# Designing a nanobody against a Pseudoxanthomonas helix-turn-helix protein

How does a binder hold a helix crowded with arginines? On this helix-turn-helix protein from Pseudoxanthomonas, long, positively charged side chains sit beside a small patch of valine and glycine, and covering them means paying for the water they lose.

Target sequence: MKATMAIRIRRARVGASLTQTQLADQLDVHRSAVPQWEREPGGTHPSVGHLSQIAVATKVAFEWLATGRGAEHAPAQPAHDARVYAANELEAGCLDALRRVPARKQTVICKLLDELTRKR

Starting nanobody: DVQLVESGGGLVQPGGSLRLSCAYSGSISGIRIVDWYRQAPGKERELVAGIEFGSSPPADSTNYADSVKGRFTISRDSAKNTVYLQMNSLKPEDTAVYYCNAFVYRRGRSSEYWGQGTQVTVSS

This is the structural model for those sequences.
Amino acid sequence: MKATMAIRIRRARVGASLTQTQLADQLDVHRSAVPQWEREPGGTHPSVGHLSQIAVATKVAFEWLATGRGAEHAPAQPAHDARVYAANELEAGCLDALRRVPARKQTVICKLLDELTRKR
Amino acid sequence: DVQLVESGGGLVQPGGSLRLSCAYSGSISGIRIVDWYRQAPGKERELVAGIEFGSSPPADSTNYADSVKGRFTISRDSAKNTVYLQMNSLKPEDTAVYYCNAFVYRRGRSSEYWGQGTQVTVSS
């Protein structure tokens, strides 16, 4: 049987040893949001931005969380930076590029990313 | 490995009650979630109720499908390594095979285990 997104969100959160309130706090959302994302049926779906934040907070693969396809956790990445737990090759490449940017400009880039993930 | 054994199913009249048991054994220290699913003939398996283990049973968190909320109660007895599903006010639409499902977490990995199922039949 294929788990629904609500079920996958709950499994990711519990696997990370987070309560619903703790996950909501980490994502800076109202404490009622997570119970609604985990409700089956009749709940709400998180935005793509929130879904990405859940994947980061719980250390699961975004594709698995969003669609159910693939492994819940990415296999070990080829080592070009084993100290960073990027979820896929795209994230690893972005992190490599970011490391080559001077620290002051890194702050600007992070602010831009925060703006792009904010709900309108 | 984790083994799950369901019991307590049977034939009951509408309005009656049953208590299902899911006994878990083996490498059980990593169990964090136990769910009850059911599958009626010709239908897909659906989630009925779930329990997330807290540090002890009073700290457990439970959830229910809307179709059973108020009628079914999930609980556990950690001393007996058993999760229960108390089913009250049973209806013919509750007829199904009920499956216990456990999600086990260890050292960055998770595993899913299923029981063999127990038949519940609600009929006059």

All structures and binding outcomes here are computed, with no measured affinities behind them. Residues are numbered sequentially along each chain, not by an antibody scheme, and belong to the nanobody unless marked as the target's. Each variant is made from the template, the best design so far.

## 1. E52Y/F103H/S110N

What happens when E52Y/F103H/S110N alters CDR2 and CDR3 together?

Predicted binding is far weaker. In the template, E52 forms a salt bridge with target R13 and rests against target V14, F103 lies against target R11, and S110 hydrogen-bonds to target E72. The variant has no reliable pose. Losing the salt bridge may matter, but the changes cannot be separated.

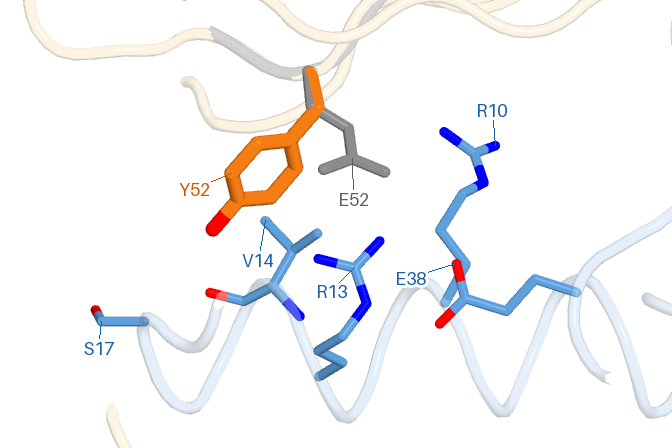
E52Y is overlaid on the template's pose, with the old side chain gray, the new one orange, and target R10, R13, V14, S17 and E38 blue. These views use one predicted model apiece and draw its polar contacts as dashes; some don't hold up in repeat predictions, and the text doesn't count them.

## 2. R32S/D35Q/G108L

How does the nanobody fare with R32S/D35Q/G108L?

It is predicted to bind much more weakly and cannot be placed with confidence. In CDR1, R32 lies against target V14 and hydrogen-bonds to that residue's backbone and to target S17, while D35 pairs with target R10. Serine lacks the reach and glutamine the charge. G108 in CDR3 only grazes target H73, though leucine could also disturb the loop.

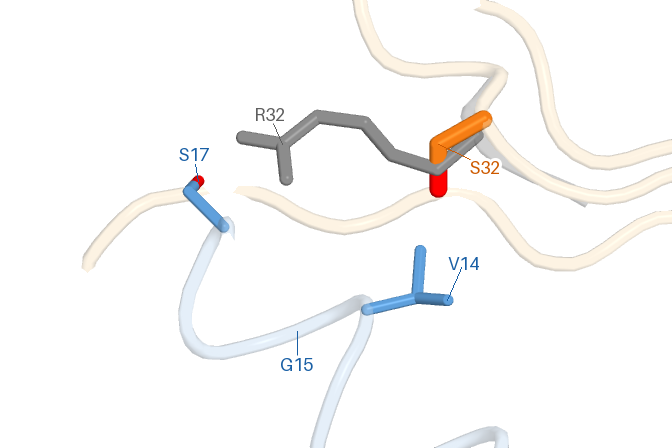
R32S is superimposed on the template's pose beside target V14, G15 and S17.

## 3. E112N

What does E112N, an amide in place of a CDR3 acid, do?

Predicted binding becomes far weaker. E112 makes a salt bridge with target R11, which the shorter, neutral asparagine cannot reproduce. No dependable pose emerges, suggesting that this pairing helps anchor the interface.

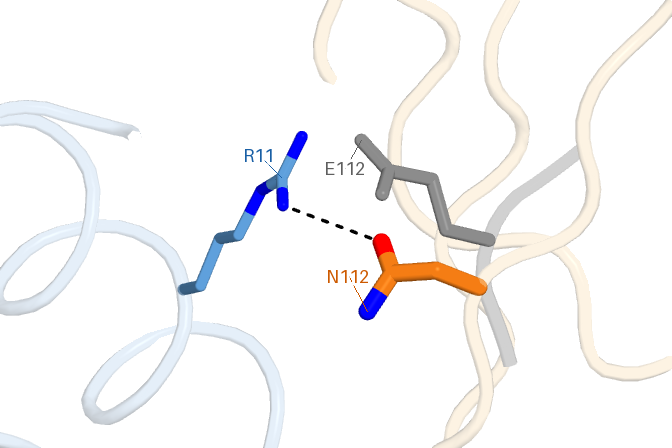
E112N is shown with target R11.

## 4. F103K

What follows when F103K puts a lysine in CDR3?

The prediction is much weaker binding, with no trustworthy pose. The phenylalanine ring offers target R11 a flat surface to lie against. Lysine removes that surface and probably brings a repelling charge near the arginine.

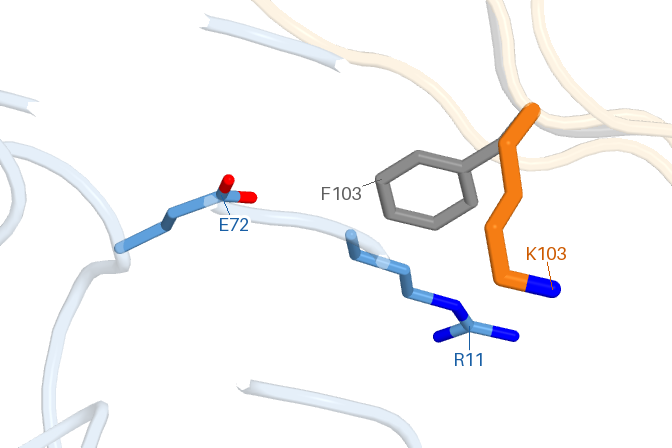
F103K is laid onto the template's pose near target R11 and E72.

## 5. D35R

How does D35R, a charge reversal in CDR1, turn out?

Modelled binding is far weaker. The aspartate's salt bridge to target R10 is no longer possible, and an arginine here would presumably repel its former partner. The variant finds no convincing position.

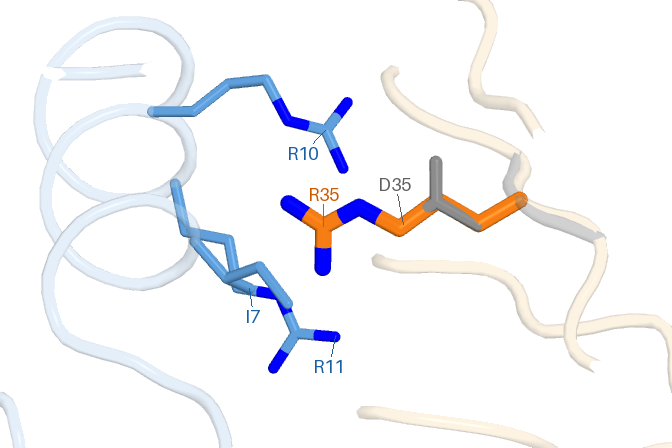
D35R is overlaid on the template's pose with target I7, R10 and R11.

## 6. E52H/Y105Q/S110F

What is the effect of E52H/Y105Q/S110F?

Much weaker binding is predicted, and the pose is uncertain. Histidine cannot supply E52's negative charge to target R13, and phenylalanine lacks the hydroxyl that S110 offers target E72. In CDR3, Y105 covers target G15 and hydrogen-bonds to the backbone of target R11, a fit glutamine may not match. Any of these could contribute.

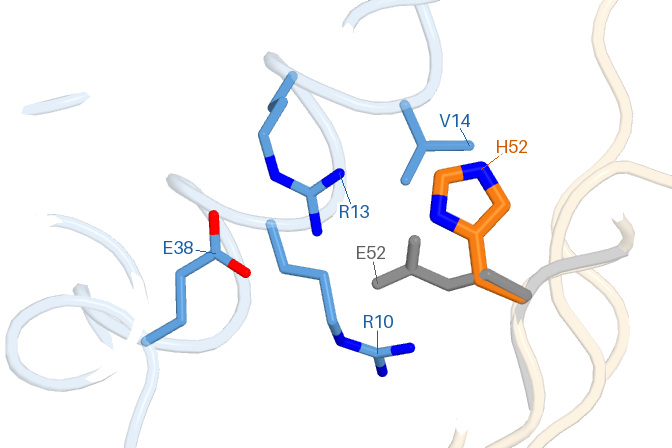
E52H is placed on the template's pose among target R10, R13, V14 and E38.

## 7. R32S

What does R32S do by itself?

Alone, it makes predicted binding far weaker and leaves no reliable pose. Serine is probably too short to replace arginine against target V14 and S17. This change could account for variant 2, although that does not show its companions there to be harmless.

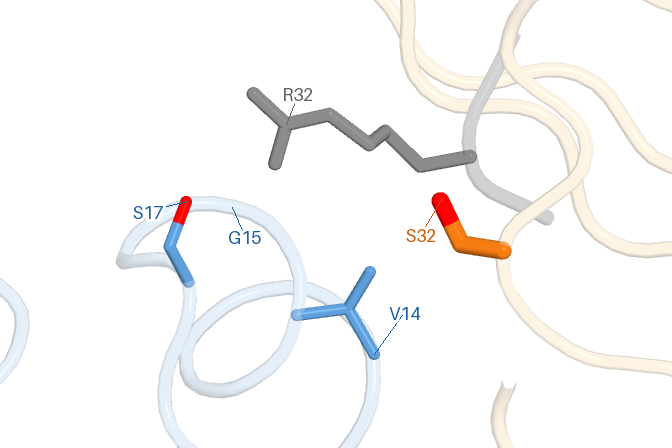
R32S appears beside target V14, G15 and S17.

## 8. E52P/N101T/Y105F

Where does E52P/N101T/Y105F leave the design?

Predicted binding is weaker. Proline removes the acid facing target R13 and constrains the CDR2 backbone. N101 in CDR3 hydrogen-bonds to target R11, which threonine may not reach, and phenylalanine lacks the hydroxyl that Y105 directs at that residue's backbone. No confident placement emerges, and the loss cannot be apportioned.

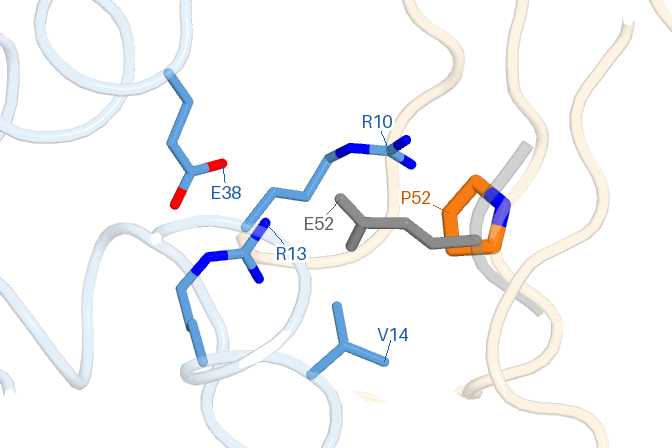
E52P is superimposed on the template's pose with target R10, R13, V14 and E38.

## 9. F103L

How does F103L, exchanging one hydrophobic residue for another, compare?

It gives weaker predicted binding, though the drop is smaller than with lysine. The pose is again uncertain. Hydrophobicity alone seems insufficient against target R11, perhaps because arginine interacts favorably with an aromatic face.

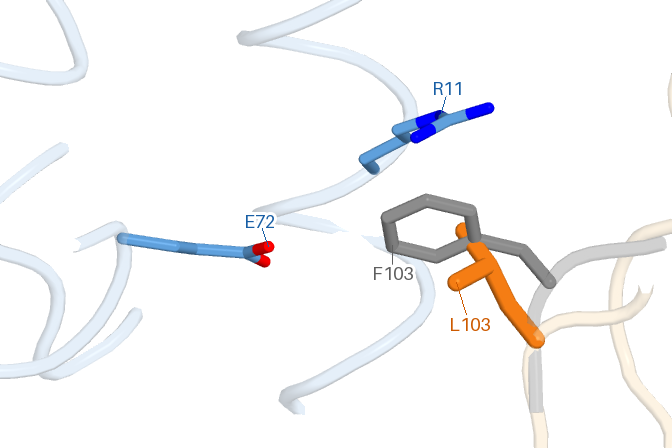
F103L is shown near target R11 and E72.

## 10. I33V/D35L/Y105F

What comes of I33V/D35L/Y105F?

Computed binding is much weaker, with no dependable pose. I33 in CDR1 nestles among target R10, R11 and V14, and valine would fill less of that space. Leucine cannot keep D35's salt bridge to target R10, and Y105 loses its hydrogen-bonding hydroxyl. Each is a plausible cost.

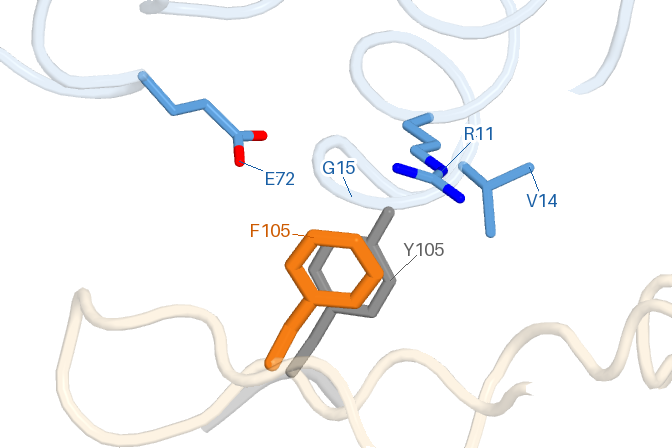
Y105F is laid onto the template's pose beside target R11, V14, G15 and E72.

## 11. F103W

What happens when F103W enlarges the ring?

Predicted binding is essentially unchanged, so the starting design remains the template. Tryptophan lies against target R11 as phenylalanine does. Alongside the lysine and leucine results, this suggests that the position needs an aromatic ring and accepts either size.

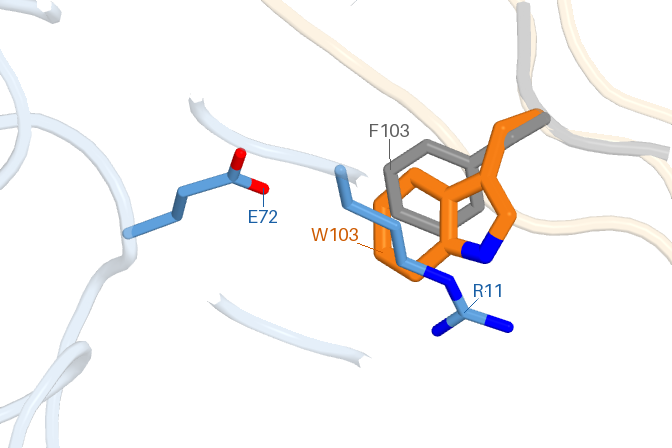
F103W appears with target R11 and E72.

## 12. R32K/G54R/F103W

How does the nanobody fare with R32K/G54R/F103W?

Predicted binding is stronger, and this variant becomes the template. K32 still rests on target V14 but gives up arginine's hydrogen bonds, so serine's problem may be lost length or charge. W103 stays against target R11. In CDR2, R54 replaces a glycine that has no steady contact and puts a positive charge near target R13, which would normally be unfavorable.

Elsewhere, framework L47 now meets target E40, and E52 is no longer close to the like-charged target E38. These shifts may help, but the contacts do not clearly explain the gain, and no single change can take the credit.

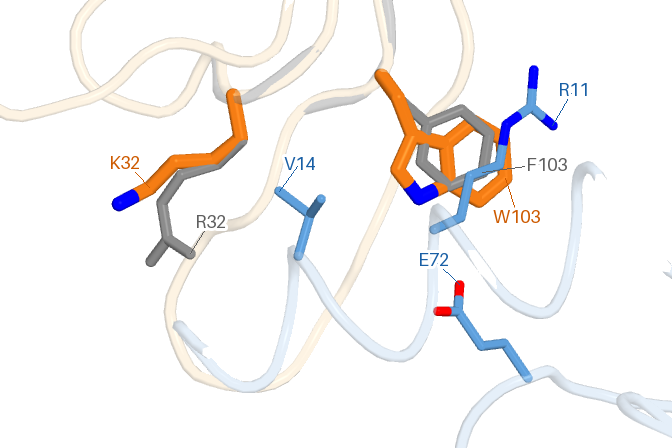
R32K and F103W are shown with target R11, V14 and E72, with the old binder laid onto the new pose.

## 13. S110G

What does S110G, removing a CDR3 side chain, do?

Stronger binding is predicted, and the change is carried into the template. Serine's hydrogen bond to target E72 gives way to a glancing contact, while W103 gains contact with target G15. Glycine's flexibility may let the loop settle the tryptophan more fully onto the helix.

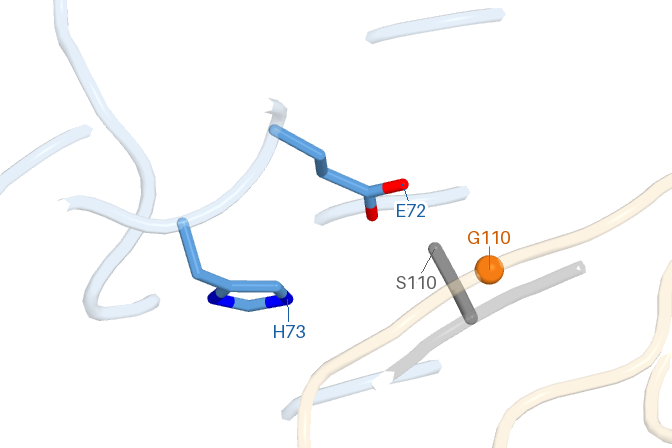
S110G is shown beside target E72 and H73.

## 14. K32S/I33S/W103F

What is the effect of K32S/I33S/W103F?

Predicted binding is far weaker, and no credible pose remains. In the template, K32, I33 and W103 all press on target V14, with I33 also meeting target R10 and R11, and W103 target R11 and G15. Shrinking them together probably strips away much of this packing. Serine at 32 is already costly in variant 7, but its share here is unknown.

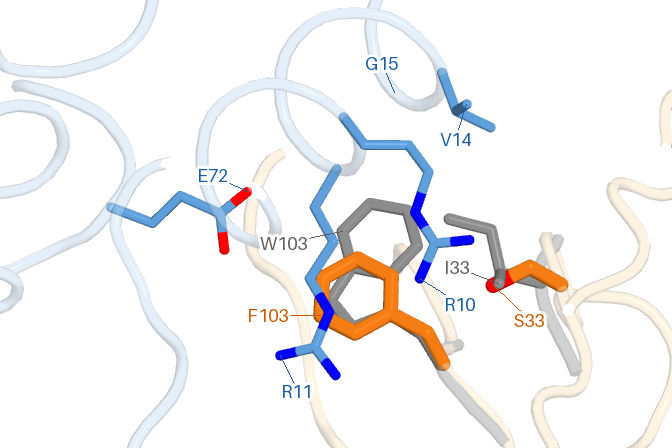
W103F and I33S are overlaid on the template's pose with target R10, R11, V14, G15 and E72.

## 15. E112D

How does E112D, a shorter acid, compare?

Predicted binding stays about level, and the template keeps E112. Aspartate preserves the salt bridge with target R11. Since the similarly sized asparagine fares so poorly, albeit in an earlier template, charge appears to matter more than length here.

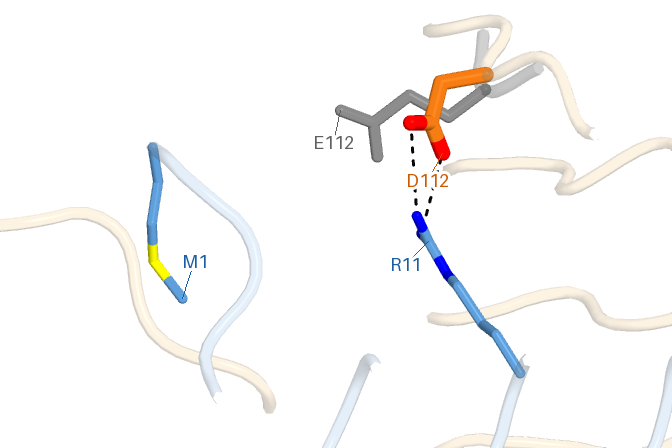
E112D appears with target M1 and R11.

## 16. D35R/R54K/Y105F

Where does D35R/R54K/Y105F leave the design?

Its predicted binding is much weaker, without a reliable pose. R54K keeps a positive charge at the position near target R13, and Y105F keeps a ring at the position facing target G15. D35R, which removes the partner of target R10, is the likeliest cause given variant 5.

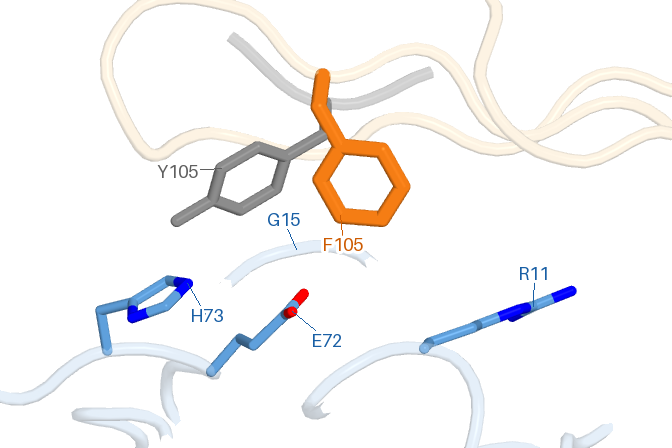
Y105F is superimposed on the template's pose near target R11, G15, E72 and H73.

## 17. G50S/Y105F/G108P

What comes of G50S/Y105F/G108P?

Predicted binding is far weaker, and the pose shifts. In CDR2, S50 turns a faint contact with target R10 into a hydrogen bond. F105 spreads from target G15 onto target R11 and V14, while P108 loses glycine's backbone hydrogen bond to target H73 and only brushes target E72 and H73.

R109 gains a hydrogen bond to the backbone of target G70, and the G110 backbone gains one to target E72. However, framework N63 loses its hydrogen bond to target R10, and W103 leaves target G15. Replacing the glycines may distort the fit, but the contacts alone do not explain so large a drop.

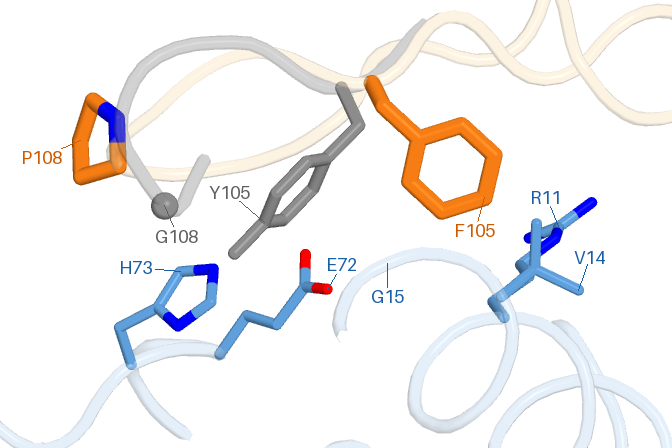
Y105F and G108P are shown with target R11, V14, G15, E72 and H73.

## What this target wants

The best design is variant 13, carrying R32K/G54R/F103W/S110G. Its predicted binding is far stronger than the starting design's, and its interface is modelled with moderate confidence.

Final sequence: DVQLVESGGGLVQPGGSLRLSCAYSGSISGIKIVDWYRQAPGKERELVAGIEFRSSPPADSTNYADSVKGRFTISRDSAKNTVYLQMNSLKPEDTAVYYCNAWVYRRGRGSEYWGQGTQVTVSS

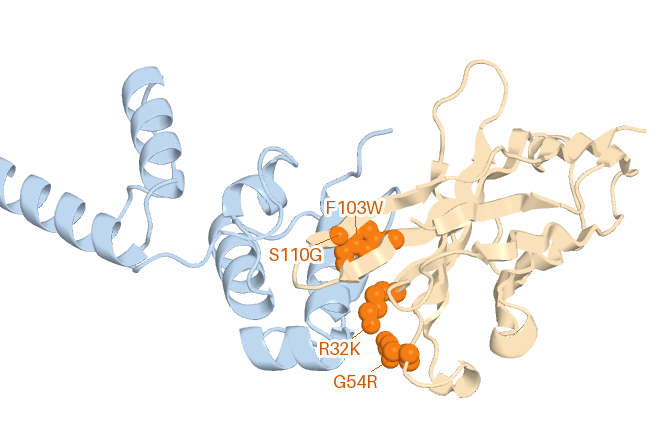
The whole complex shows the target in pale blue, the nanobody in pale orange, and side chains that differ from the start as orange spheres.

The predictions favor acids facing the target's arginines: D35 for target R10, glutamate or aspartate at 112 for target R11, and probably E52 for target R13, although E52 is never changed alone. Framework D66 pairs with target R39 but is untested, and N63 and N101 add hydrogen bonds to target R10 and R11, respectively.

They also favor close packing around target R11, V14 and G15, with a long, basic side chain at 32 and phenylalanine or tryptophan at 103. I33 and Y105 contribute to this surface, though the evidence for them comes only from combined changes. Glycine is preferred over serine at 110.

The changes to avoid are reversing the charge at 35, neutralizing 112, shortening 32 to serine, and removing the ring at 103. Extra hydrogen bonds do not by themselves ensure stronger predicted binding.